Minibinder design against a RelE family toxin

The target was a type II toxin-antitoxin system RelE family toxin from Enterobacterales.

Target sequence: MKLLFQETKSFEEDLRKLPEKLKEKVINSINEQSLSFAEKQIANSKKIKRLAQSNHCLNSESSLYELKVDLKTRVILSIDDDPLFGQVIFTLYRVVSPKDFQVALKNISEALYQRSKN

Starting minibinder: MVEEYVKRLEELAKKMSPEEREVVEILIEHLKEIKTKLQLILLVARFKSFRDKNRGKGYPYFDEVVEVLEEFIKVYDSNN

Predicted structure:
Amino acid sequence: MKLLFQETKSFEEDLRKLPEKLKEKVINSINEQSLSFAEKQIANSKKIKRLAQSNHCLNSESSLYELKVDLKTRVILSIDDDPLFGQVIFTLYRVVSPKDFQVALKNISEALYQRSKN
Amino acid sequence: MVEEYVKRLEELAKKMSPEEREVVEILIEHLKEIKTKLQLILLVARFKSFRDKNRGKGYPYFDEVVEVLEEFIKVYDSNN
Repeated sequence: MKLLFQETKSFEEDLRKLPEKLKEKVINSINEQSLSFAEKQIANSKKIKRLAQSNHCLNSESSLYELKVDLKTRVILSIDDDPLFGQVIFTLYRVVSPKDFQVALKNISEALYQRSKN
Repeated sequence: MVEEYVKRLEELAKKMSPEEREVVEILIEHLKEIKTKLQLILLVARFKSFRDKNRGKGYPYFDEVVEVLEEFIKVYDSNN
């Protein structure tokens, strides 16, 4: 199974603003969760949580997830599992503090909803 | 630039056991699909995790593979 990453421009900007040690921590956390997902055990780990979808997204097998890197650092990502093509795509949306999390999530959800209505 | 590092890994793979070579060939396939420095960094982190998990299994070339990959990360950054 191929495990692929893509990131948004906002994710790159969020990451760039972080101290180098925290950047490494974020990258390591993403790596650990992707390895755990490949072993098919990890959608329920204490560090990653599937987020409830508040709008009517009709055909998505993807879900948004919160990855807890530490007490002050969260990643918003999606996982698109396509077993027909043998690949899983991780899309990295944002790196934010808990204070900013709900606004960031709302903005991502709205953008995804607008694309689905085209 | 990816082609240069892929060629270096392919030459190194010629010295490896069949088991080591199979792993490196998969790595090479993923290298050809990266499009950003972050994707390269994540791929290298994944390979380093695999190497560390498999210490002691007689894979003498994986440390050298990591050296090549980390050199590629440095060059990738300078090409932005």

All structures and outcomes here were computed with a prediction model, not measured, and real binding may differ.

1. A45N made the modelled interaction much weaker than that of the starting design. Ala45, in the binder's third helix, had packed against Asn31 on a target helix. Asparagine offers an amide that could hydrogen-bond there, but in this sequence the binder had no reliably predicted position on the target. The original contact does not explain the loss. The starting design was kept.

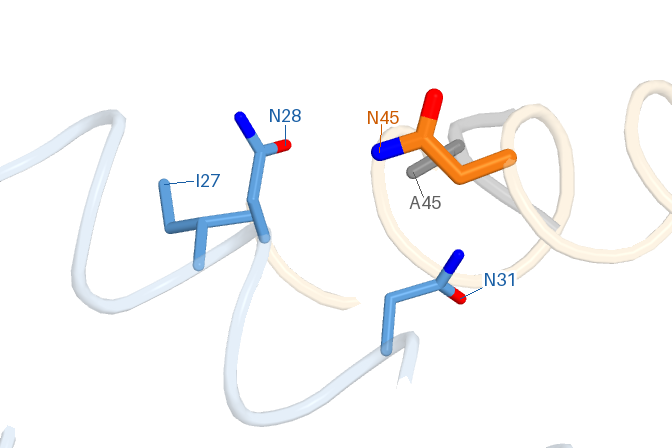
A45N beside target Ile27, Asn28 and Asn31, with the old side chain in gray, the new one in orange and target residues in blue. Each close-up shows one of several predicted models, with close polar atoms joined by dashes; the description keeps to bonds found in a majority of the models.

2. E33Q/L38Q was predicted to bind far worse than the starting design and was dropped. Glu33, in the binder's second helix, had formed a salt bridge with target Lys2, and Leu38, in the third, had packed against target Glu7, Phe11, Leu15 and Ile27. The variant had no dependable docked structure. A polar glutamine probably suits that largely hydrophobic patch poorly, although the loss of the charge at 33 was not tested separately.

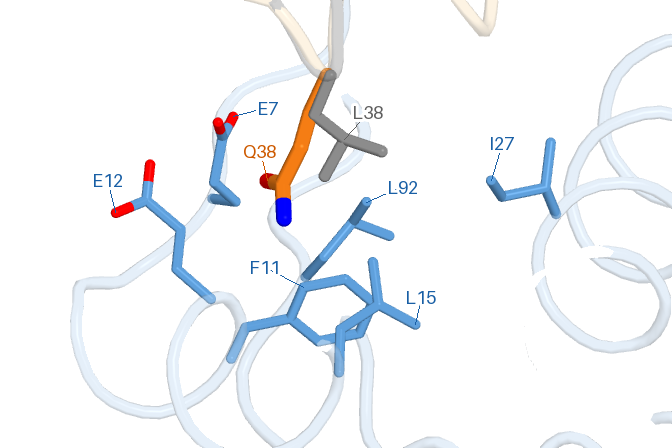
L38Q, overlaid on the earlier design's pose, with target Glu7, Phe11, Leu15 and Ile27.

3. With I41V/S49V, predicted binding was much weaker, so the starting design stayed. Both positions lie in the binder's third helix, where Ile41 had rested on target Ile27 and Ser49 had hydrogen-bonded to target Asn31. Valine shortens the first side chain and removes the hydroxyl of the second, and it is also a modest helix former. Any of these may have contributed, but the predicted complex was too uncertain to show new contacts.

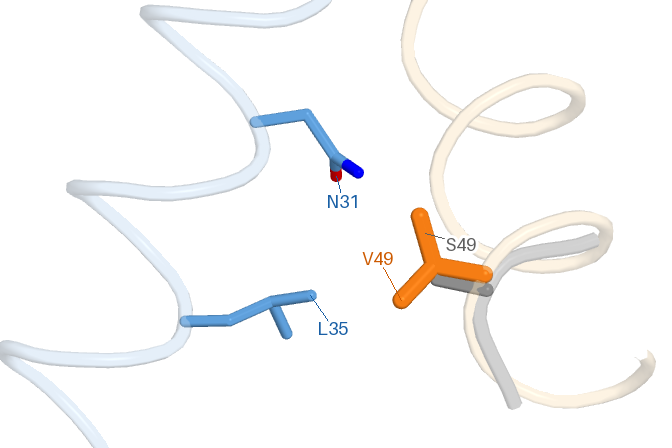
S49V with target Asn31 and Leu35.

4. E33L/I41Y was inferior to the starting design by the score and was not kept. Leucine at binder position 33 could not retain the salt bridge to target Lys2, and tyrosine put a large ring where the binder's Ile41 had met target Ile27. The model could not place this variant with confidence, leaving it unclear which mutation was responsible.

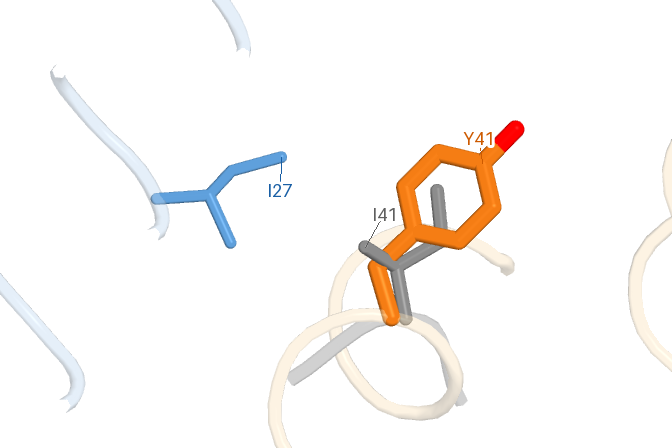
I41Y next to target Ile27.

5. L42N on its own made predicted binding far weaker and was discarded. Leu42, in the binder's third helix, had packed between Phe5 on a target strand and Ile30 on a target helix. No trustworthy binding arrangement was found with asparagine there. The likely reason is that a small polar amide covers these two hydrophobic side chains poorly and is costly to remove from water.

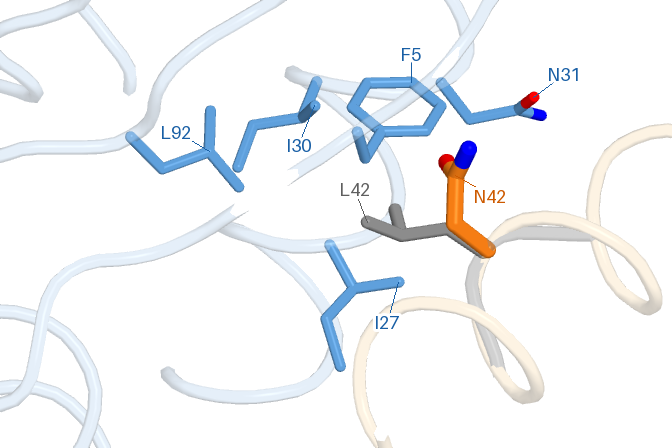
L42N, laid onto the earlier design's pose, with target Phe5, Ile27, Ile30 and Asn31.

6. For L38Y/A45N, the modelled interaction was much weaker than the starting design's, and neither mutation was retained. The binder's Leu38 had fitted among target Glu7, Phe11, Leu15 and Ile27, and its Ala45 had lain against target Asn31. The variant's docking was uncertain. Tyrosine may be too bulky for the leucine's site, but A45N alone had already caused a large drop in this background, so the result says little about tyrosine.

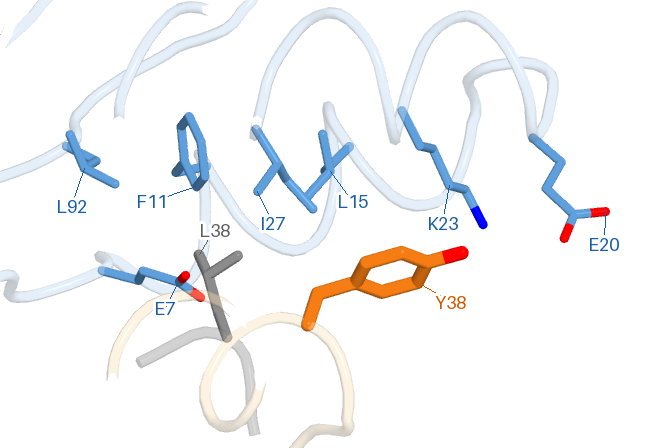
L38Y among target Glu7, Phe11, Leu15 and Ile27.

7. Q39K/L42Y was far inferior by the score, and the starting design remained the best so far. Gln39, in the binder's third helix, had hydrogen-bonded to target Glu7 and to the backbone of target Phe5. Lysine could pair with a glutamate, but it lacks the amide's ability to both donate and accept hydrogen bonds. Tyrosine meanwhile replaced the leucine against target Phe5 and Ile30 with a larger, flatter group. With no reliable complex, the two effects could not be separated.

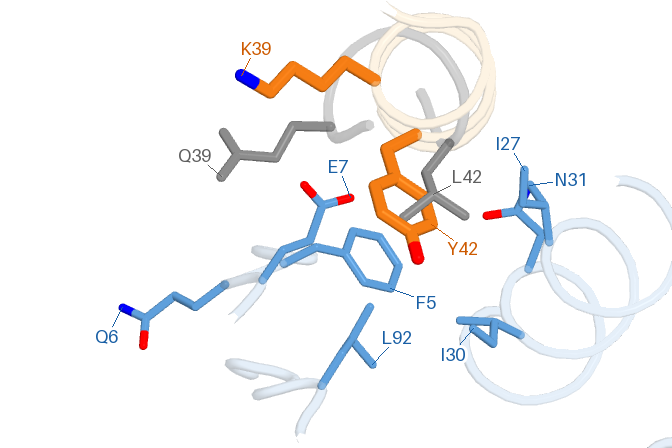
Q39K/L42Y with target Phe5, Gln6, Glu7 and Ile30.

8. L42Q/A45L was predicted to bind much worse than the starting design and was set aside. It put a polar group where the binder's Leu42 had met target Phe5 and Ile30, and a larger hydrophobic group where its Ala45 had met target Asn31. Both changes arguably mismatch the surface opposite, although the model gave no firm placement to confirm this.

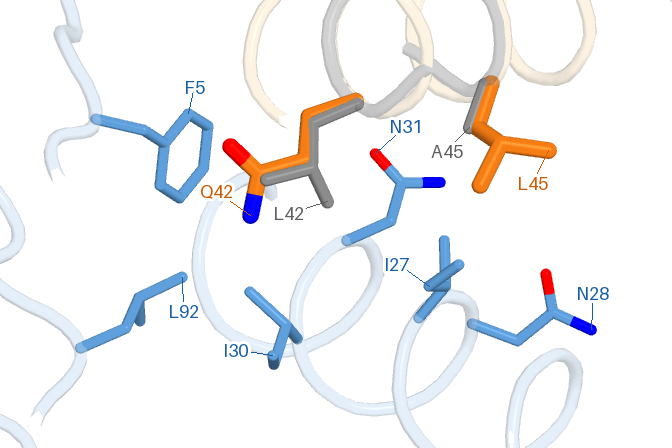
L42Q/A45L, superposed on the earlier design's pose, with target Phe5, Ile30 and Asn31.

9. Predicted binding was far weaker with L38K/R46A, which was also dropped. Lysine brought a charge to the binder position facing target Phe11, Leu15 and Ile27. Alanine removed most of Arg46, a residue of the binder's third helix that had packed on target Leu3 and Leu35. The binder's position became uncertain, possibly because nonpolar packing was given up at two sites at once.

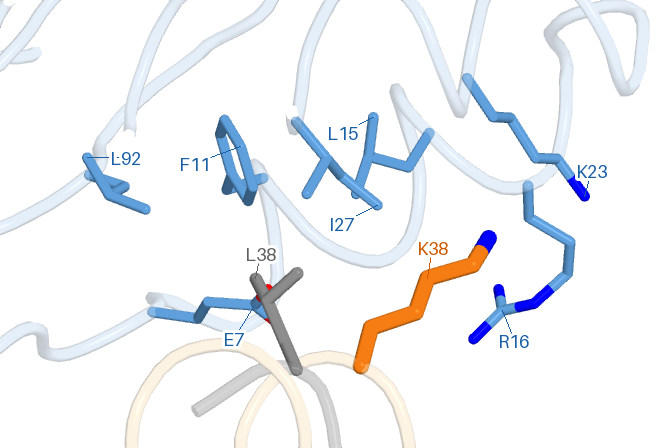
L38K with target Glu7, Phe11, Leu15 and Ile27.

10. L42E/R46W made the modelled interaction much weaker, leaving the starting design in place. Tryptophan replaced the flexible binder arginine that had lain on target Leu3 and Leu35, while glutamate replaced the leucine against target Phe5 and Ile30. No confident complex emerged. Burying a carboxylate between hydrophobic residues is a plausible cause and would agree with L42N, but the tryptophan may also have contributed.

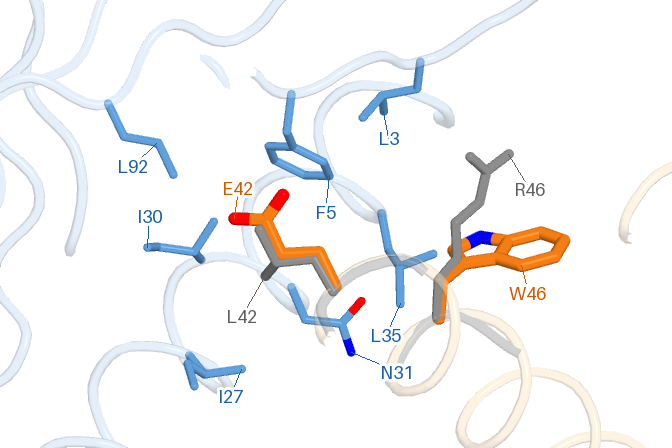
L42E/R46W, overlaid on the earlier design's pose, with target Leu3, Phe5, Ile30 and Leu35.

11. E33I/R46N was predicted to bind better than the starting design and became the best design so far. The binder's Ile33 gave up the salt bridge to target Lys2 and packed on target Leu4 instead. Its Asn46 lost the arginine's contact with target Leu3, still touched Leu35 and now touched Phe5. It also hydrogen-bonded to target Asn31 through both its side chain and its backbone. A hydrophobic residue by the strand and a short amide by the helix both seem well matched, but neither was tested alone.

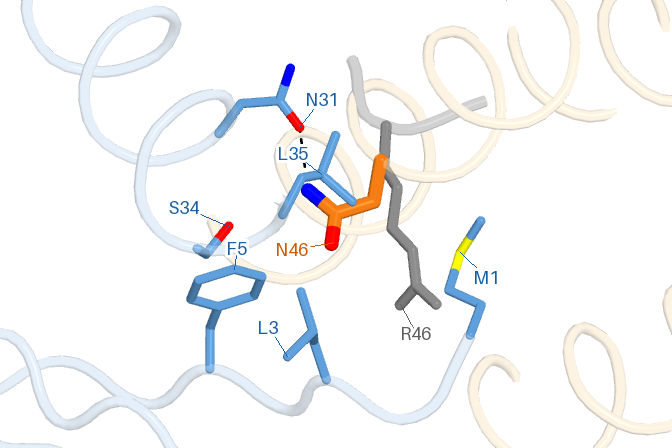
R46N with target Leu3, Phe5, Asn31, Ser34 and Leu35.

12. A45N, added to E33I/R46N, made predicted binding much stronger and was carried forward. Where the binder's Ala45 had only packed on target Asn31, Asn45 both packed on it and hydrogen-bonded to it. The backbone of binder Leu42 also gained a hydrogen bond to Asn31. In exchange, the binder's Ser49 and the backbone of its Asn46 lost theirs, and its Ile41 stopped packing on target Ile27.

The same mutation had been far inferior by the score in variant 1, so its effect depended on the changes at 33 and 46. One reading is that the neighbouring asparagines at 45 and 46 work together around target Asn31.

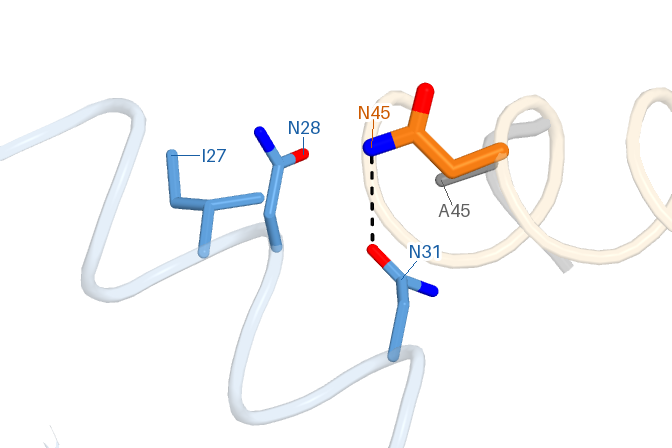
A45N with target Ile27, Asn28 and Asn31.

13. L38S/L42W was far inferior by the score to the best design so far, E33I/A45N/R46N, and was not kept. Serine left little to cover target Phe11, Leu15 and Ile27, where the binder's Leu38 had sat. Tryptophan added considerable bulk where its Leu42 had met target Phe5 and Ile30. The docking was no longer reliable, perhaps because one site was underfilled and the other crowded.

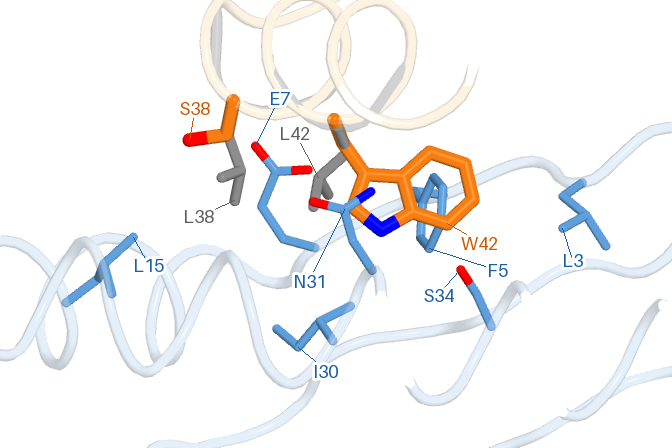
L38S/L42W, laid onto the earlier design's pose, with target Phe5, Glu7, Leu15 and Ile30.

14. With I33F/Q39I, the modelled interaction got much weaker, and the best design so far was unchanged. The binder's Ile33 had packed on target Leu4, whereas Phe33 made no consistent contact with the target. Its Gln39 had packed on target Phe5 and hydrogen-bonded to Glu7. Ile39 lay along target Phe5, Gln6 and Glu7 but could not form that bond. Wider packing apparently did not make up for the two lost interactions, though their shares are unknown.

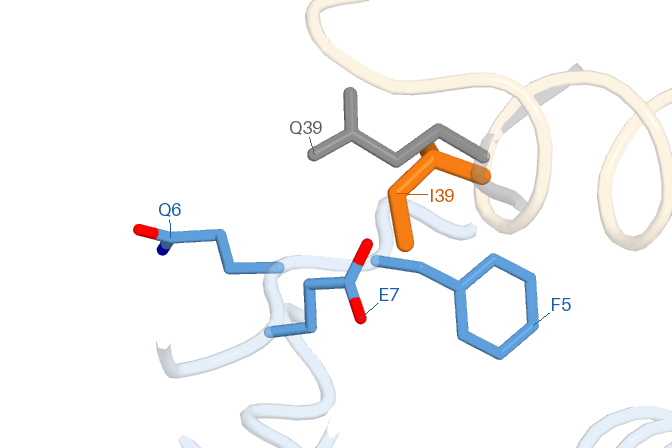
Q39I along target Phe5, Gln6 and Glu7.

15. L42K was predicted to bind far worse than the best design so far and was discarded. The binder's Leu42 had packed on target Phe5 and Ile30 while its backbone hydrogen-bonded to Asn31. Lysine has the same backbone, yet the model found no dependable placement for the variant. Together with L42N, this suggests that the site needs a nonpolar side chain, and that lysine's hydrocarbon stem does not offset its charged tip.

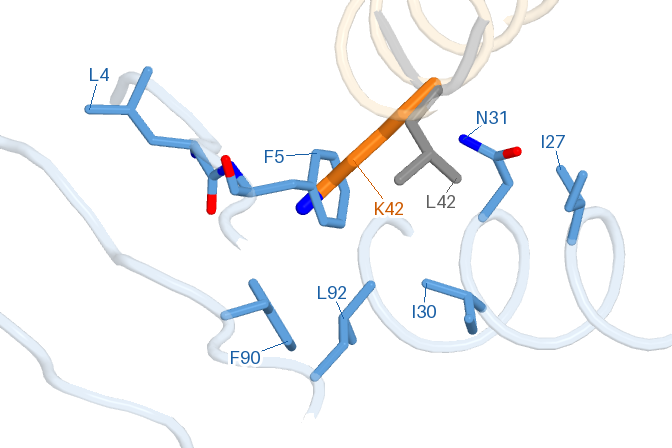
L42K, superposed on the earlier design's pose, with target Phe5, Ile27, Ile30 and Asn31.

16. L38V/L42F gave much weaker predicted binding than the best design so far and was dropped. Both binder positions stayed hydrophobic, but valine has less reach toward target Phe11, Leu15 and Ile27, and phenylalanine is larger and flatter than the leucine against target Phe5 and Ile30. The predicted complex was uncertain. Shape therefore seems to matter as well as hydrophobicity at one or both sites.

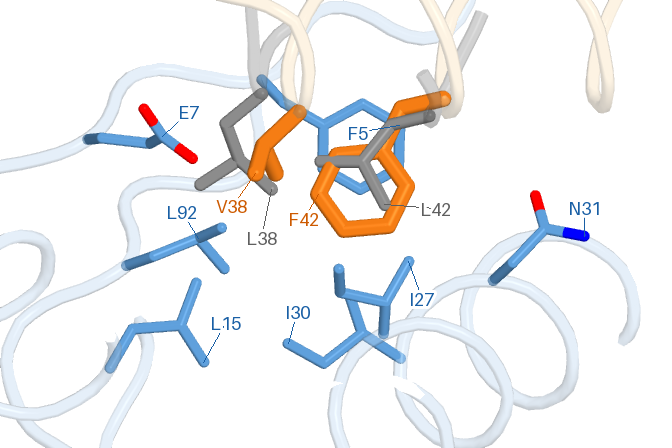
L38V/L42F with target Phe5, Glu7, Leu15, Ile27 and Ile30.

17. H30A/L43I made the modelled interaction stronger than that of the best design so far and was kept. His30, in the binder's second helix, had packed on target Lys2 and Leu4, which Ala30 only grazed. In the third helix, Leu43 had made no lasting target contact, whereas Ile43 packed on target Phe5. The binder's Gln39 also gained packing on target Gln6. The smaller residue at 30 and the different branching at 43 may have let the binder settle against the strand, but neither mutation was isolated.

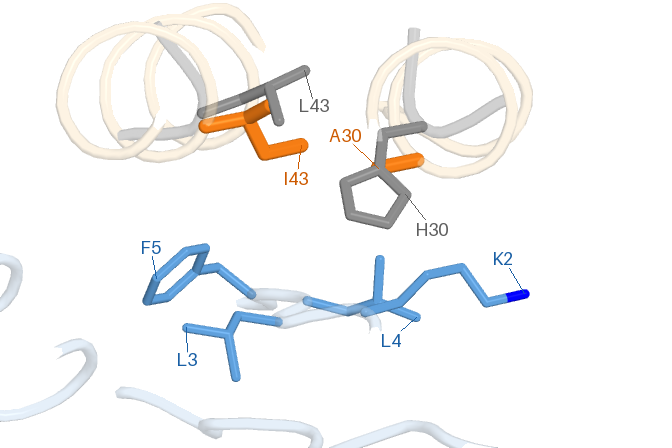
H30A/L43I with target Lys2, Leu3, Leu4 and Phe5.

The best design overall carried H30A/E33I/L43I/A45N/R46N. It had a confidently modelled interface and was predicted to bind far better than the starting design.

Final sequence: MVEEYVKRLEELAKKMSPEEREVVEILIEALKIIKTKLQLILIVNNFKSFRDKNRGKGYPYFDEVVEVLEEFIKVYDSNN

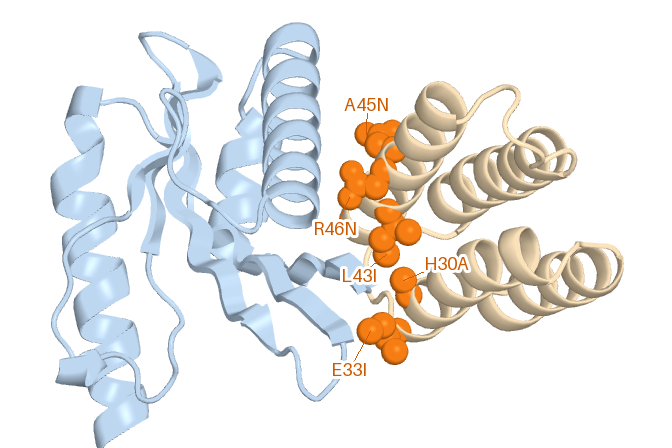
The whole final complex, with the target in pale blue, the binder in pale orange and the side chains that differ from the start as orange spheres.

Against this target, the predictions favor a binder helix with two leucines on the hydrophobic surface: Leu38 against target Phe11, Leu15 and Ile27, and Leu42 against target Phe5 and Ile30. Every variant that changed either was predicted to bind far worse. The evidence is most direct for polar or charged residues at 42, since all other replacements came with a second mutation.

Along the target's N-terminal strand, the predictions favor aliphatic packing combined with specific polar contacts. In the final model, the binder's Ile26, Ile33 and Ile43 packed on target Lys2, Leu4 and Phe5, respectively. Its Thr36 and Gln39 hydrogen-bonded to target Glu7, and its Glu29 formed a salt bridge with target Lys2.

On the target's helix, they favor short amides. The binder's Asn45 and Asn46 both hydrogen-bonded to target Asn31, Asn46 also bonded to target Ser34, and the binder's Lys53 paired with target Glu39. By these predictions, a design should avoid polarity or charge at 42, be wary of resizing either leucine or losing the amide at 39, and use Asn45 only with the accompanying changes at 33 and 46.